The target is a bacterial ABC transporter ATP-binding protein.

Target sequence: MLNLSAINVDLAGNRILRDVNASFESSKTIGIVGRNGAGKTTLLRTIMGLTKIKSGKIAFDGADLTAMPGHKRAALKVGYAPEDRVIFPTMTVAENLNLPCEVQGQSKSDIAARIQTVLKVVPQLEPMLGRSGSALSGGQGKMVALARAIMVGTRLLMLDEPFQGLAPKLARDYTEALGRLKELQPDLCVVITESNVKLLGDIPDQIWTIERGSITLN

Starting binder: MTVEDFYEMMEKSKNNPEKLTENLQLAVLYYLYDGGEYFGEDSEEDKKQLEEIIIEMKKMLKENQ

The predicted pose of the binder on its target:
């Protein structure tokens, strides 16, 4: 359960988020729709602690995240796949998947068990686990970035414009992965931002609109 | 944060596993989730350098076990 109360964020002297109030429930898939520049990425980065708030509060499962540094928020089982989907090119796919869990101090046995769950969600990664990140197509990299976010994101998963610019086959693969994830982790809250509501199809349970830094429930 | 900042953080913490772990967490956060936005127009070279720093921090932590 994520609660945003009166969040205001300035970037370079400009108010980007304006009195944002929202509640994202466990087990729900939440769509956030708005044009580029409306504040979608800033909102996700604020939740991750990458962007400092001017005022307001962030609460997750009753814990106050507002003053918590971003690197400590990741330990709260929050996964994030940003739009640019960076992959470590000199690491293998398996190493890319493991890294966020490793740096959070998860045991080797817990990571191994988590990989098995993620391979059920994204089975196309299994034959390429030993492949170098530099050898991935753009589409394969997107699926690795999704899987990596799922590795840590057992309570909240945030996906920034995952369908934007995706070829139809890859969009279907991504949608099927989200469906399998919902079956395997029914309590997981998934937040998906997009610029065009049509890209979300029937995936979200709720849709919020963000416009000029303000968010409203549809 | 710059690549230079992360390099200095690694060197200052290389003999302190607890602080090195915290710095590794921060470097990974920046690499994965903020790569190009904070690195500016040199983002590809900065990403390569930060990846190298992350790999080295991991080696240092393993060697301190």
């Amino acid at each position: 359960m994520l609660n945003l109360s009166a969040i205001n964020v300035d970037l370079a002297g400009n108010r980007i988020l304006r009195d944002v109030n929202a509640s994202f429930e466990s087990s729900k898939t939440i769509g956030i729709v708005g044009r580029n520049g409306a504040g979608k990425t800033t909102l996700l980065r604020t939740i991750m602690g990458l962007t400092k708030i001017k005022s307001g509060k962030i609460a997750f499962d009753g814990a106050d995240l507002t003053a918590m540094p971003g690197h400590k928020r990741a330990a709260l089982k929050v996964g994030y796949a940003p739009e640019d989907r960076v992959i470590f090119p000199t690491m293998t796919v398996a190493e890319n998947l493991n890294l966020p869990c490793e740096v959070q101090g998860q045991s080797k046995s817990d990571i191994a068990a988590r990989i098995q769950t993620v391979l059920k969600v994204v089975p196309q990664l299994e034959p390429m686990l030993g492949r170098s990140g530099s050898a991935l197509s753009g589409g394969q990299g997107k699926m690795v970035a999704l899987a990596r976010a799922i590795m840590v994101g057992t309570r909240l998963l945030m996906l920034d414009e995952p369908f934007q610019g995706l070829a139809p086959k890859l969009a279907r693969d991504y949608t099927e992965a989200l469906g399998r994830l919902k079956e395997l982790q029914p309590d997981l809250c998934v937040v998906i931002t997009e610029s065009n509501v049509k890209l979300l199809g029937d995936i979200p349970d709720q849709i919020w609109t963000i416009e000029r830094g303000s968010i409203t429930l549809n | 944060m710059t690549v230079e900042d992360f390099y200095e953080m690694m060197e200052k913490s290389k003999n302190n596993p607890e602080k090195l772990t915290e710095n590794l967490q921060l470097a990974v956060l920046y690499y994965l989730y903020d790569g190009g936005e904070y690195f500016g127009e040199d983002s590809e070279e900065d990403k390569k350098q930060l990846e190298e720093i992350i790999i080295e921090m991991k080696k240092m932590l393993k060697e301190n076990q």

All structures and binding effects described here are predicted by computation, not measured in a laboratory.

## Step 1: Q25L, L32V, E51K

Is predicted binding gained or reduced with Q25L, L32V and E51K? Sharply reduced, so the starting binder remains the working design. In the binder's helix 2, Q25 hydrogen-bonds to the backbone of target V103, and L32 rests against target F88 and R148. In helix 3, E51 hydrogen-bonds to target T90. The variant cannot be placed reliably on the target, so the loss cannot be traced to one substitution.

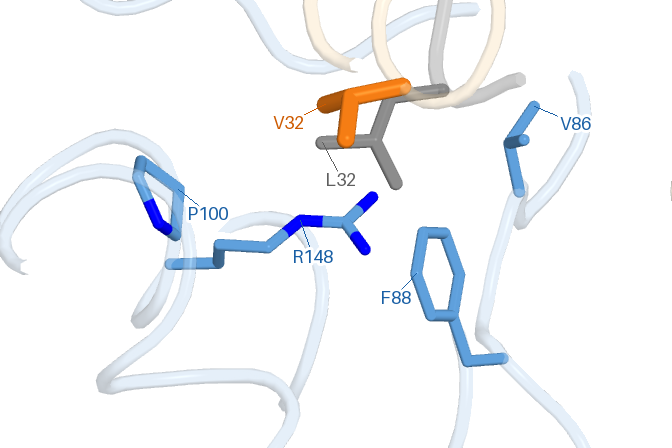
L32V near target V86, F88, P100 and R148, with the old side chain gray, the new one orange and target residues blue. The close-ups each come from a single predicted structure, whose polar contacts are dashed; the text goes by what most predictions agree on, which may be fewer bonds.

## Step 2: E22K, D34S

Is the E22K, D34S variant worth pursuing? No, it is predicted to bind worse. Both positions lie in helix 2. K22 still touches target H71 but lacks the glutamate's hydrogen bond, while S34 trades a salt bridge with target R45 for a backbone hydrogen bond. Either loss could matter.

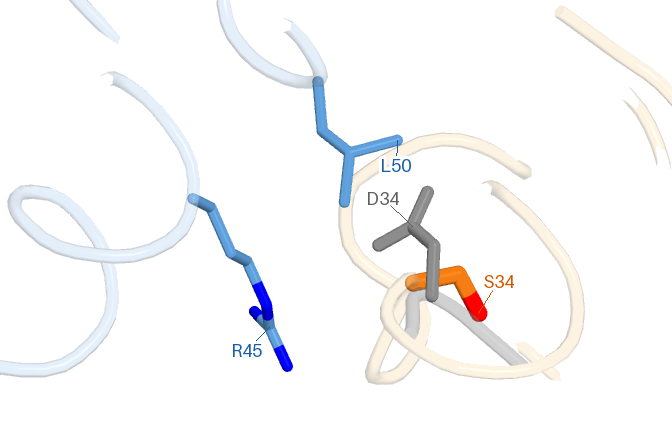
D34S beside target R45 and L50.

## Step 3: Y31D, L32M, E51Y

What do Y31D, L32M and E51Y do to modelled binding? They weaken it greatly, leaving no dependable bound structure. All three original residues touch target F88, and Y31, in helix 2, also covers target V86. Placing a charged aspartate against this nonpolar patch may contribute, as may removing the hydrogen bonds of binder E51.

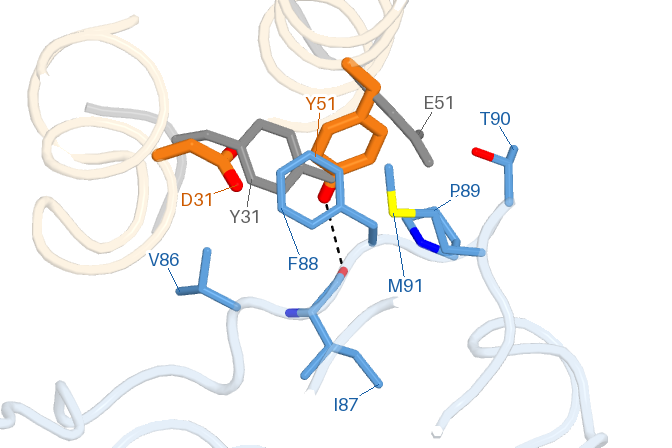
E51Y and Y31D by target V86, F88, P89 and T90.

## Step 4: E22R, Y33W, Y38V

Which direction does predicted binding move with E22R, Y33W and Y38V, all in helix 2? Downward. R22 loses the hydrogen bond to target H71, and binder Q25 slips off that histidine. W33 reaches target L50 but gives up P82. The small V38 keeps neither the tyrosine's packing on target R45 nor its hydrogen bond to the L50 backbone.

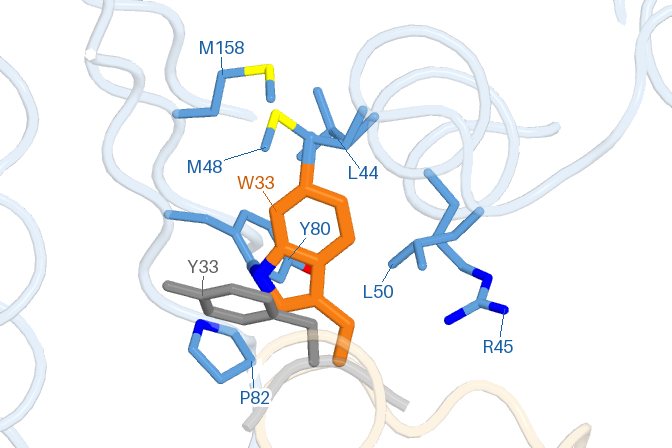
Y33W among target R45, M48, L50, Y80 and P82.

## Step 5: L26I, E37K

Is computed binding gained or reduced with L26I and E37K? Gained, and both helix 2 substitutions enter the working design. I26 lies against target H71, as the leucine did. K37 touches target R45, replacing a salt bridge with neighboring positive charges that would ordinarily repel. These contacts do not explain the gain.

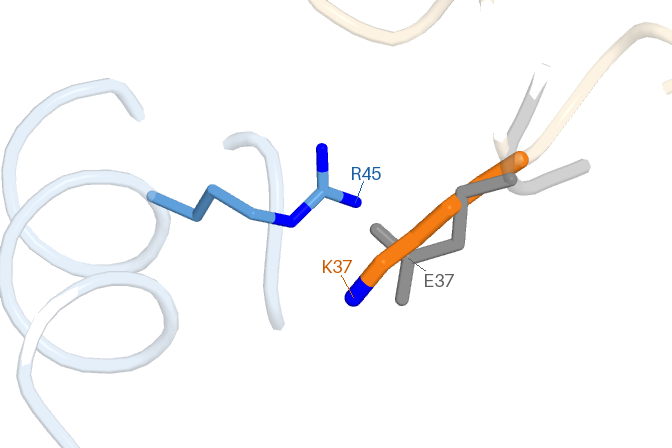
E37K next to target R45.

## Step 6: L32I, Y33K, E51D

Is the L32I, Y33K, E51D variant worth pursuing? No, its expected binding is far worse, and its placement is uncertain. Lysine removes the ring that sat against target Y80 and P82. The other substitutions look mild, but isoleucine branches closer to the backbone than leucine, and aspartate may be too short to reach target T90.

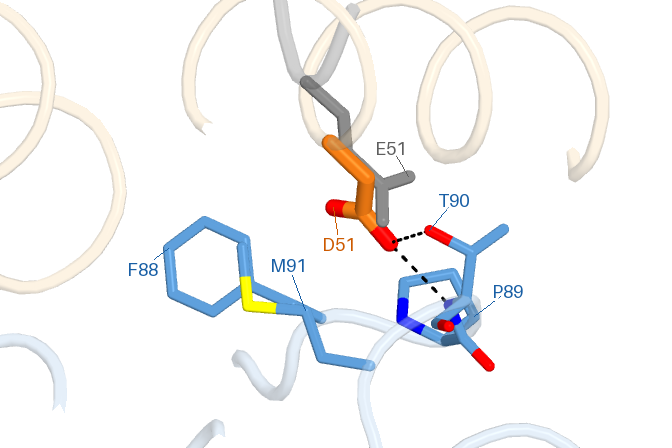
E51D by target F88, P89, T90 and M91.

## Step 7: E22A, Y31F

What do E22A and Y31F do to predicted binding? They weaken it. F31 keeps the tyrosine's contacts with target V86 and F88, whereas A22 only grazes target H71 and cannot hydrogen-bond through its side chain. Binder Y33 also loses its hold on target R45 and P82. The preserved ring contacts make position 22 the likelier cause.

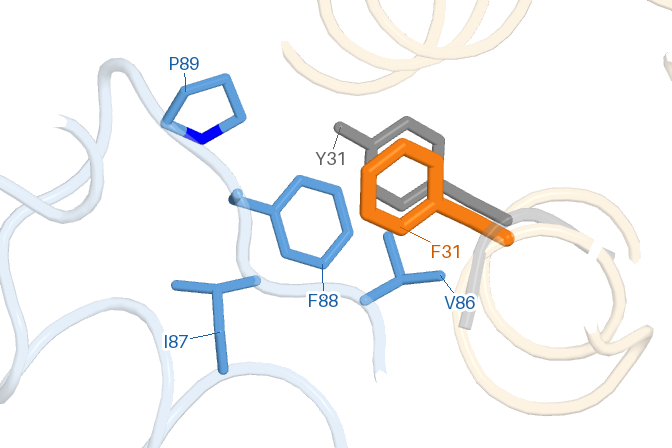
Y31F beside target V86, I87, F88 and P89.

## Step 8: V28I, D34G, E51L

Which direction does modelled binding move with V28I, D34G and E51L? Steeply downward. I28, in helix 2, extends from target L99 to F88 and V103. However, G34 forfeits the salt bridge to target R45, and glycine tends to loosen helices. L51 still touches target F88 and P89 but makes no hydrogen bonds to T90. The added packing seems unable to offset these losses.

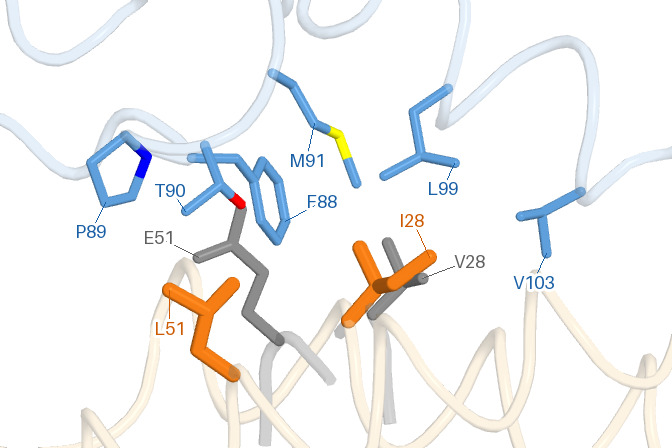
E51L and V28I with target F88, P89, T90, L99 and V103.

## Step 9: Q25F, G35R

Is predicted binding gained or reduced with Q25F and G35R? Greatly reduced. F25 packs against target H71, A74 and V103, but its ring cannot replace the glutamine's hydrogen bond to the V103 backbone. Farther along helix 2, R35 meets target D84, which glycine scarcely reached. The missing hydrogen bond or the added bulk could be responsible.

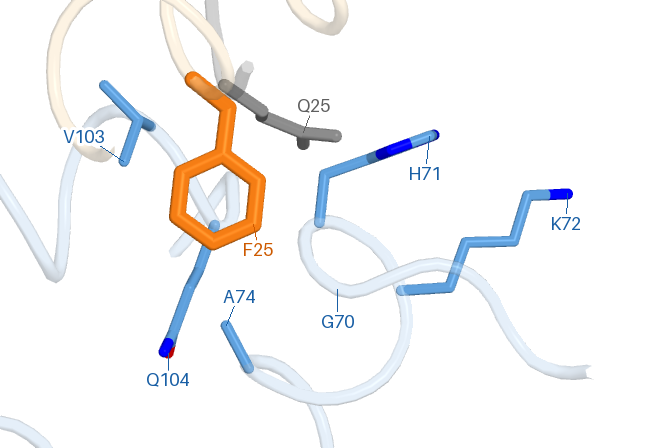
Q25F near target H71, A74 and V103.

## Step 10: L32A, E51A

Is the L32A, E51A variant worth pursuing? No, it is computed to bind worse. A32 leaves target F88 and only brushes P82 and R148, while A51 keeps F88 but loses P89 and T90. Binder Y31 picks up a hydrogen bond to the target I87 backbone, but binder Y33 lets go of target R45 and P82. Alanine is probably too small to do the work of either original residue.

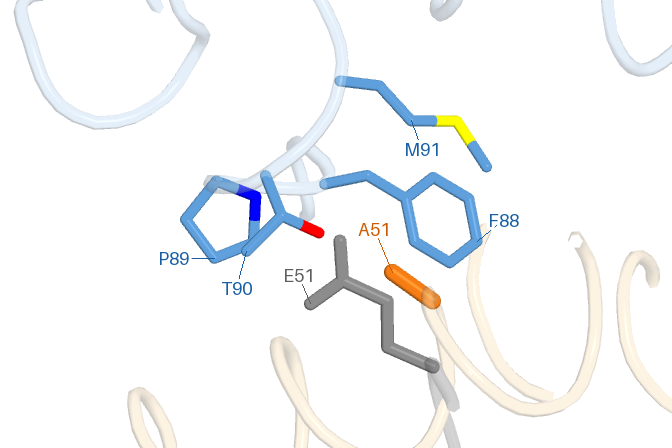
E51A beside target F88, P89, T90 and M91.

## Step 11: L24M, L32D

What do L24M and L32D do to expected binding? They weaken it severely, and no convincing complex emerges. In helix 2, L24 had touched target V103, and methionine keeps its nonpolar character. Aspartate at 32 is the more drastic change: despite nearby target R148, a charge probably fits poorly beside F88.

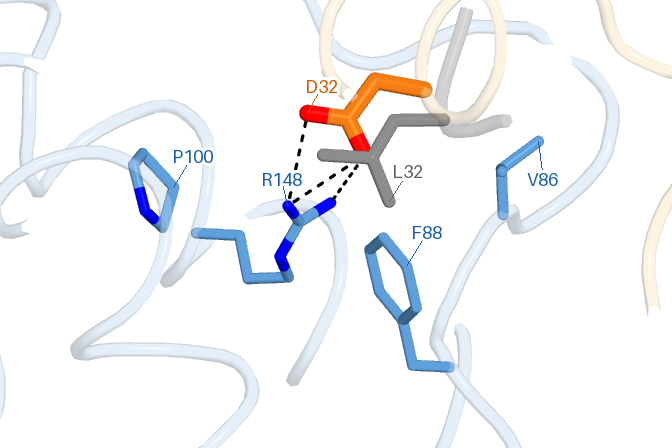
L32D near target V86, F88, P100 and R148.

## Step 12: K12E, Y31F, K58R

Which direction does predicted binding move with K12E, Y31F and K58R? Upward, and all three join the working design. Position 12, in helix 1, makes no lasting target contact before or after. F31 again covers target V86 and F88, so the hydroxyl appears dispensable. In helix 3, R58 keeps the lysine's contact with target L99 and salt bridge to E102, and adds a bridge to E95. Arginine's broad charged group plausibly helps, though it is not tested alone.

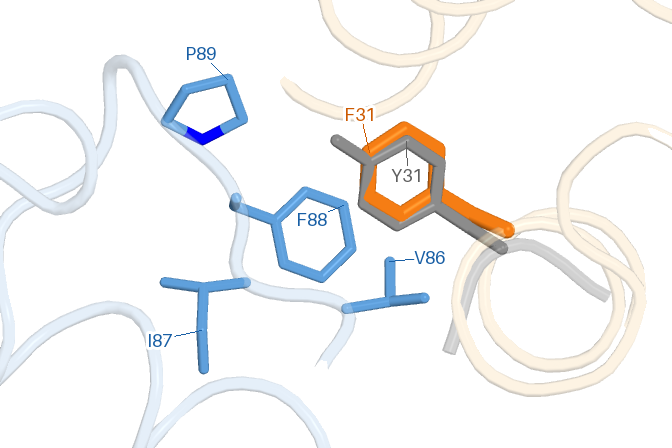
Y31F against target V86 and F88.

## Step 13: L29H, G36R, E52A

Is modelled binding gained or reduced with L29H, G36R and E52A? Gained, and the working design takes all three. In helix 2, H29 retains the leucine's packing on target L50, G70 and H71 and adds a hydrogen bond to the M48 backbone. R36 reaches the acidic target D84, while position 52, in helix 3, stays out of contact. Binder Y30, F39 and K47 newly touch target L50, V86 and P89, respectively, so the benefit may be spread across the interface.

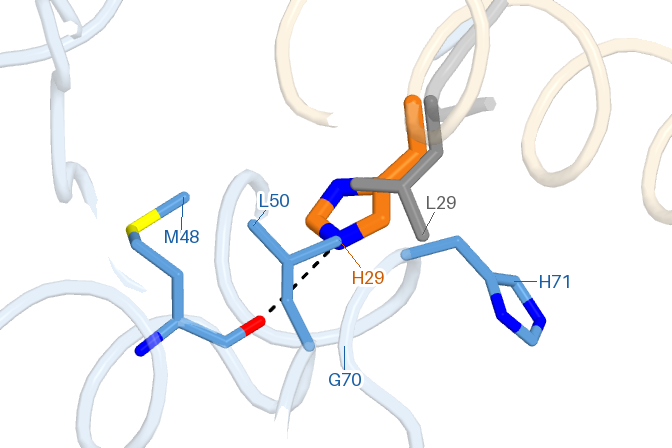
L29H among target M48, L50, G70 and H71.

## Step 14: R36L, E51W, I55M

Is the R36L, E51W, I55M variant worth pursuing? No, it is predicted to bind far worse. L36 loses target D84. W51 lies against target F88 and P89 without the glutamate's hydrogen bonds to T90 and M91, and binder F39, K47 and K48 lose contacts along that target loop. M55, in helix 3, touches target M91 as isoleucine did, making it a less likely cause.

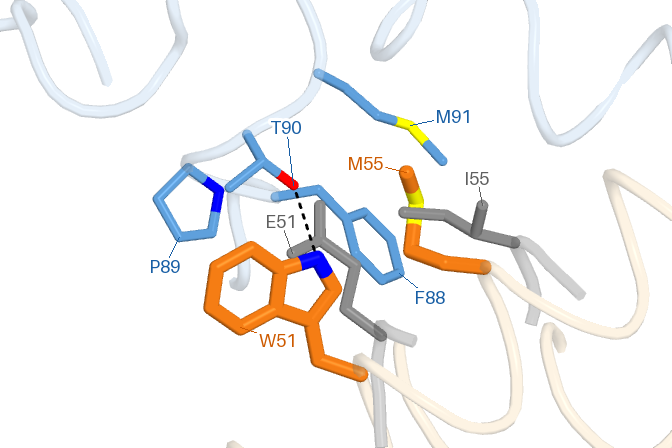
E51W and I55M along target F88, P89, T90 and M91.

## Step 15: H29N, Y33I

What do H29N and Y33I do to computed binding? They weaken it considerably. N29 loses the hydrogen bond to target M48 and hardly reaches L50. I33 keeps target L50 and Y80 but drops R45, M48 and P82. Contacts from binder E22, Q25 and Y30 also fall away, suggesting that the larger original side chains help seat helix 2.

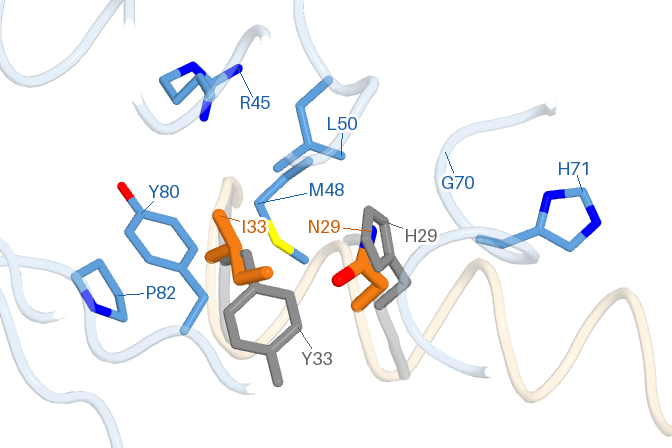
Y33I and H29N near target R45, M48, L50, H71, Y80 and P82.

## Step 16: L24W, V28W, F31M

Which direction does predicted binding move with L24W, V28W and F31M? Far downward. Both tryptophans touch target L99 and V103, and W28 also reaches F88 and P100. Yet M31 loses target V86, and binder L32 comes away from target F88 and R148. The large rings may crowd helix 2 out of position.

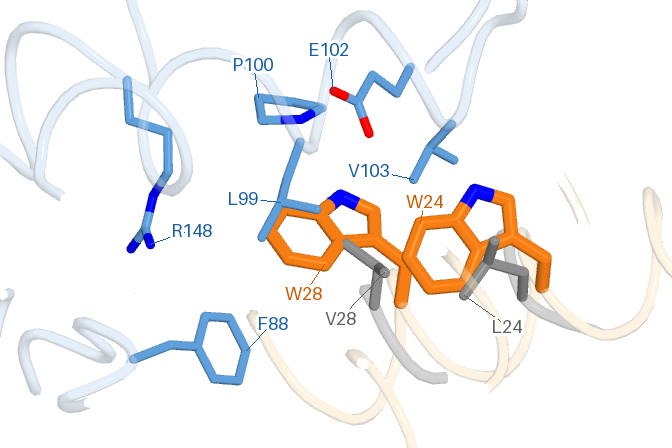
V28W and L24W by target F88, L99, P100 and V103.

## What the predictions favor

The best design comes from step 13 and carries K12E, L26I, L29H, Y31F, G36R, E37K, E52A and K58R. It is predicted to bind far better than the starting binder, with a confidently modelled interface.

Final binder: MTVEDFYEMMEESKNNPEKLTENLQIAVHYFLYDGRKYFGEDSEEDKKQLEAIIIEMRKMLKENQ

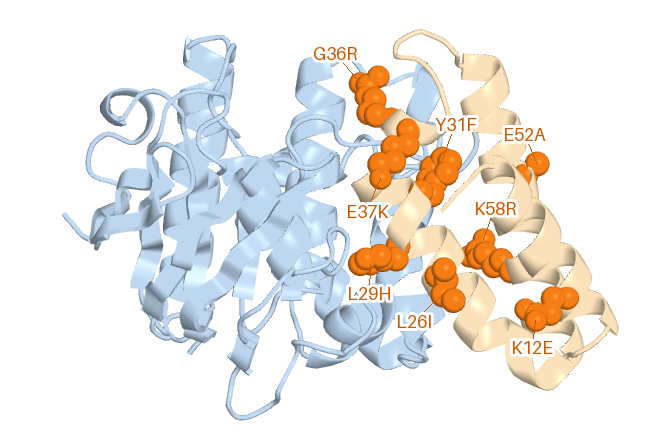
The final complex, with the target pale blue, the binder pale orange and side chains that differ from the start as orange spheres.

Binder helices 2 and 3 carry the interface. Around target V86, F88, L99 and V103, the predictions favor an aromatic ring at binder position 31, leucine at 32 and moderately sized nonpolar residues at 24 and 28. Binder Y33 suits the surface formed by target M48, L50, Y80 and P82.

Around this packing, they favor well-placed polar groups on the binder: E22 for target H71, Q25 for the V103 backbone, H29 for the M48 backbone, and E51 for T90 and M91. The favored charge pairings are binder D34 with target R45, and binder R58 with target E95 and E102.

Every variant replacing binder E22, L32 or E51 fares worse in prediction, although other substitutions always accompany these changes. The results argue against putting charges on the nonpolar patch, shrinking the rings at binder positions 29 and 33, or trading hydrogen bonds for bulk.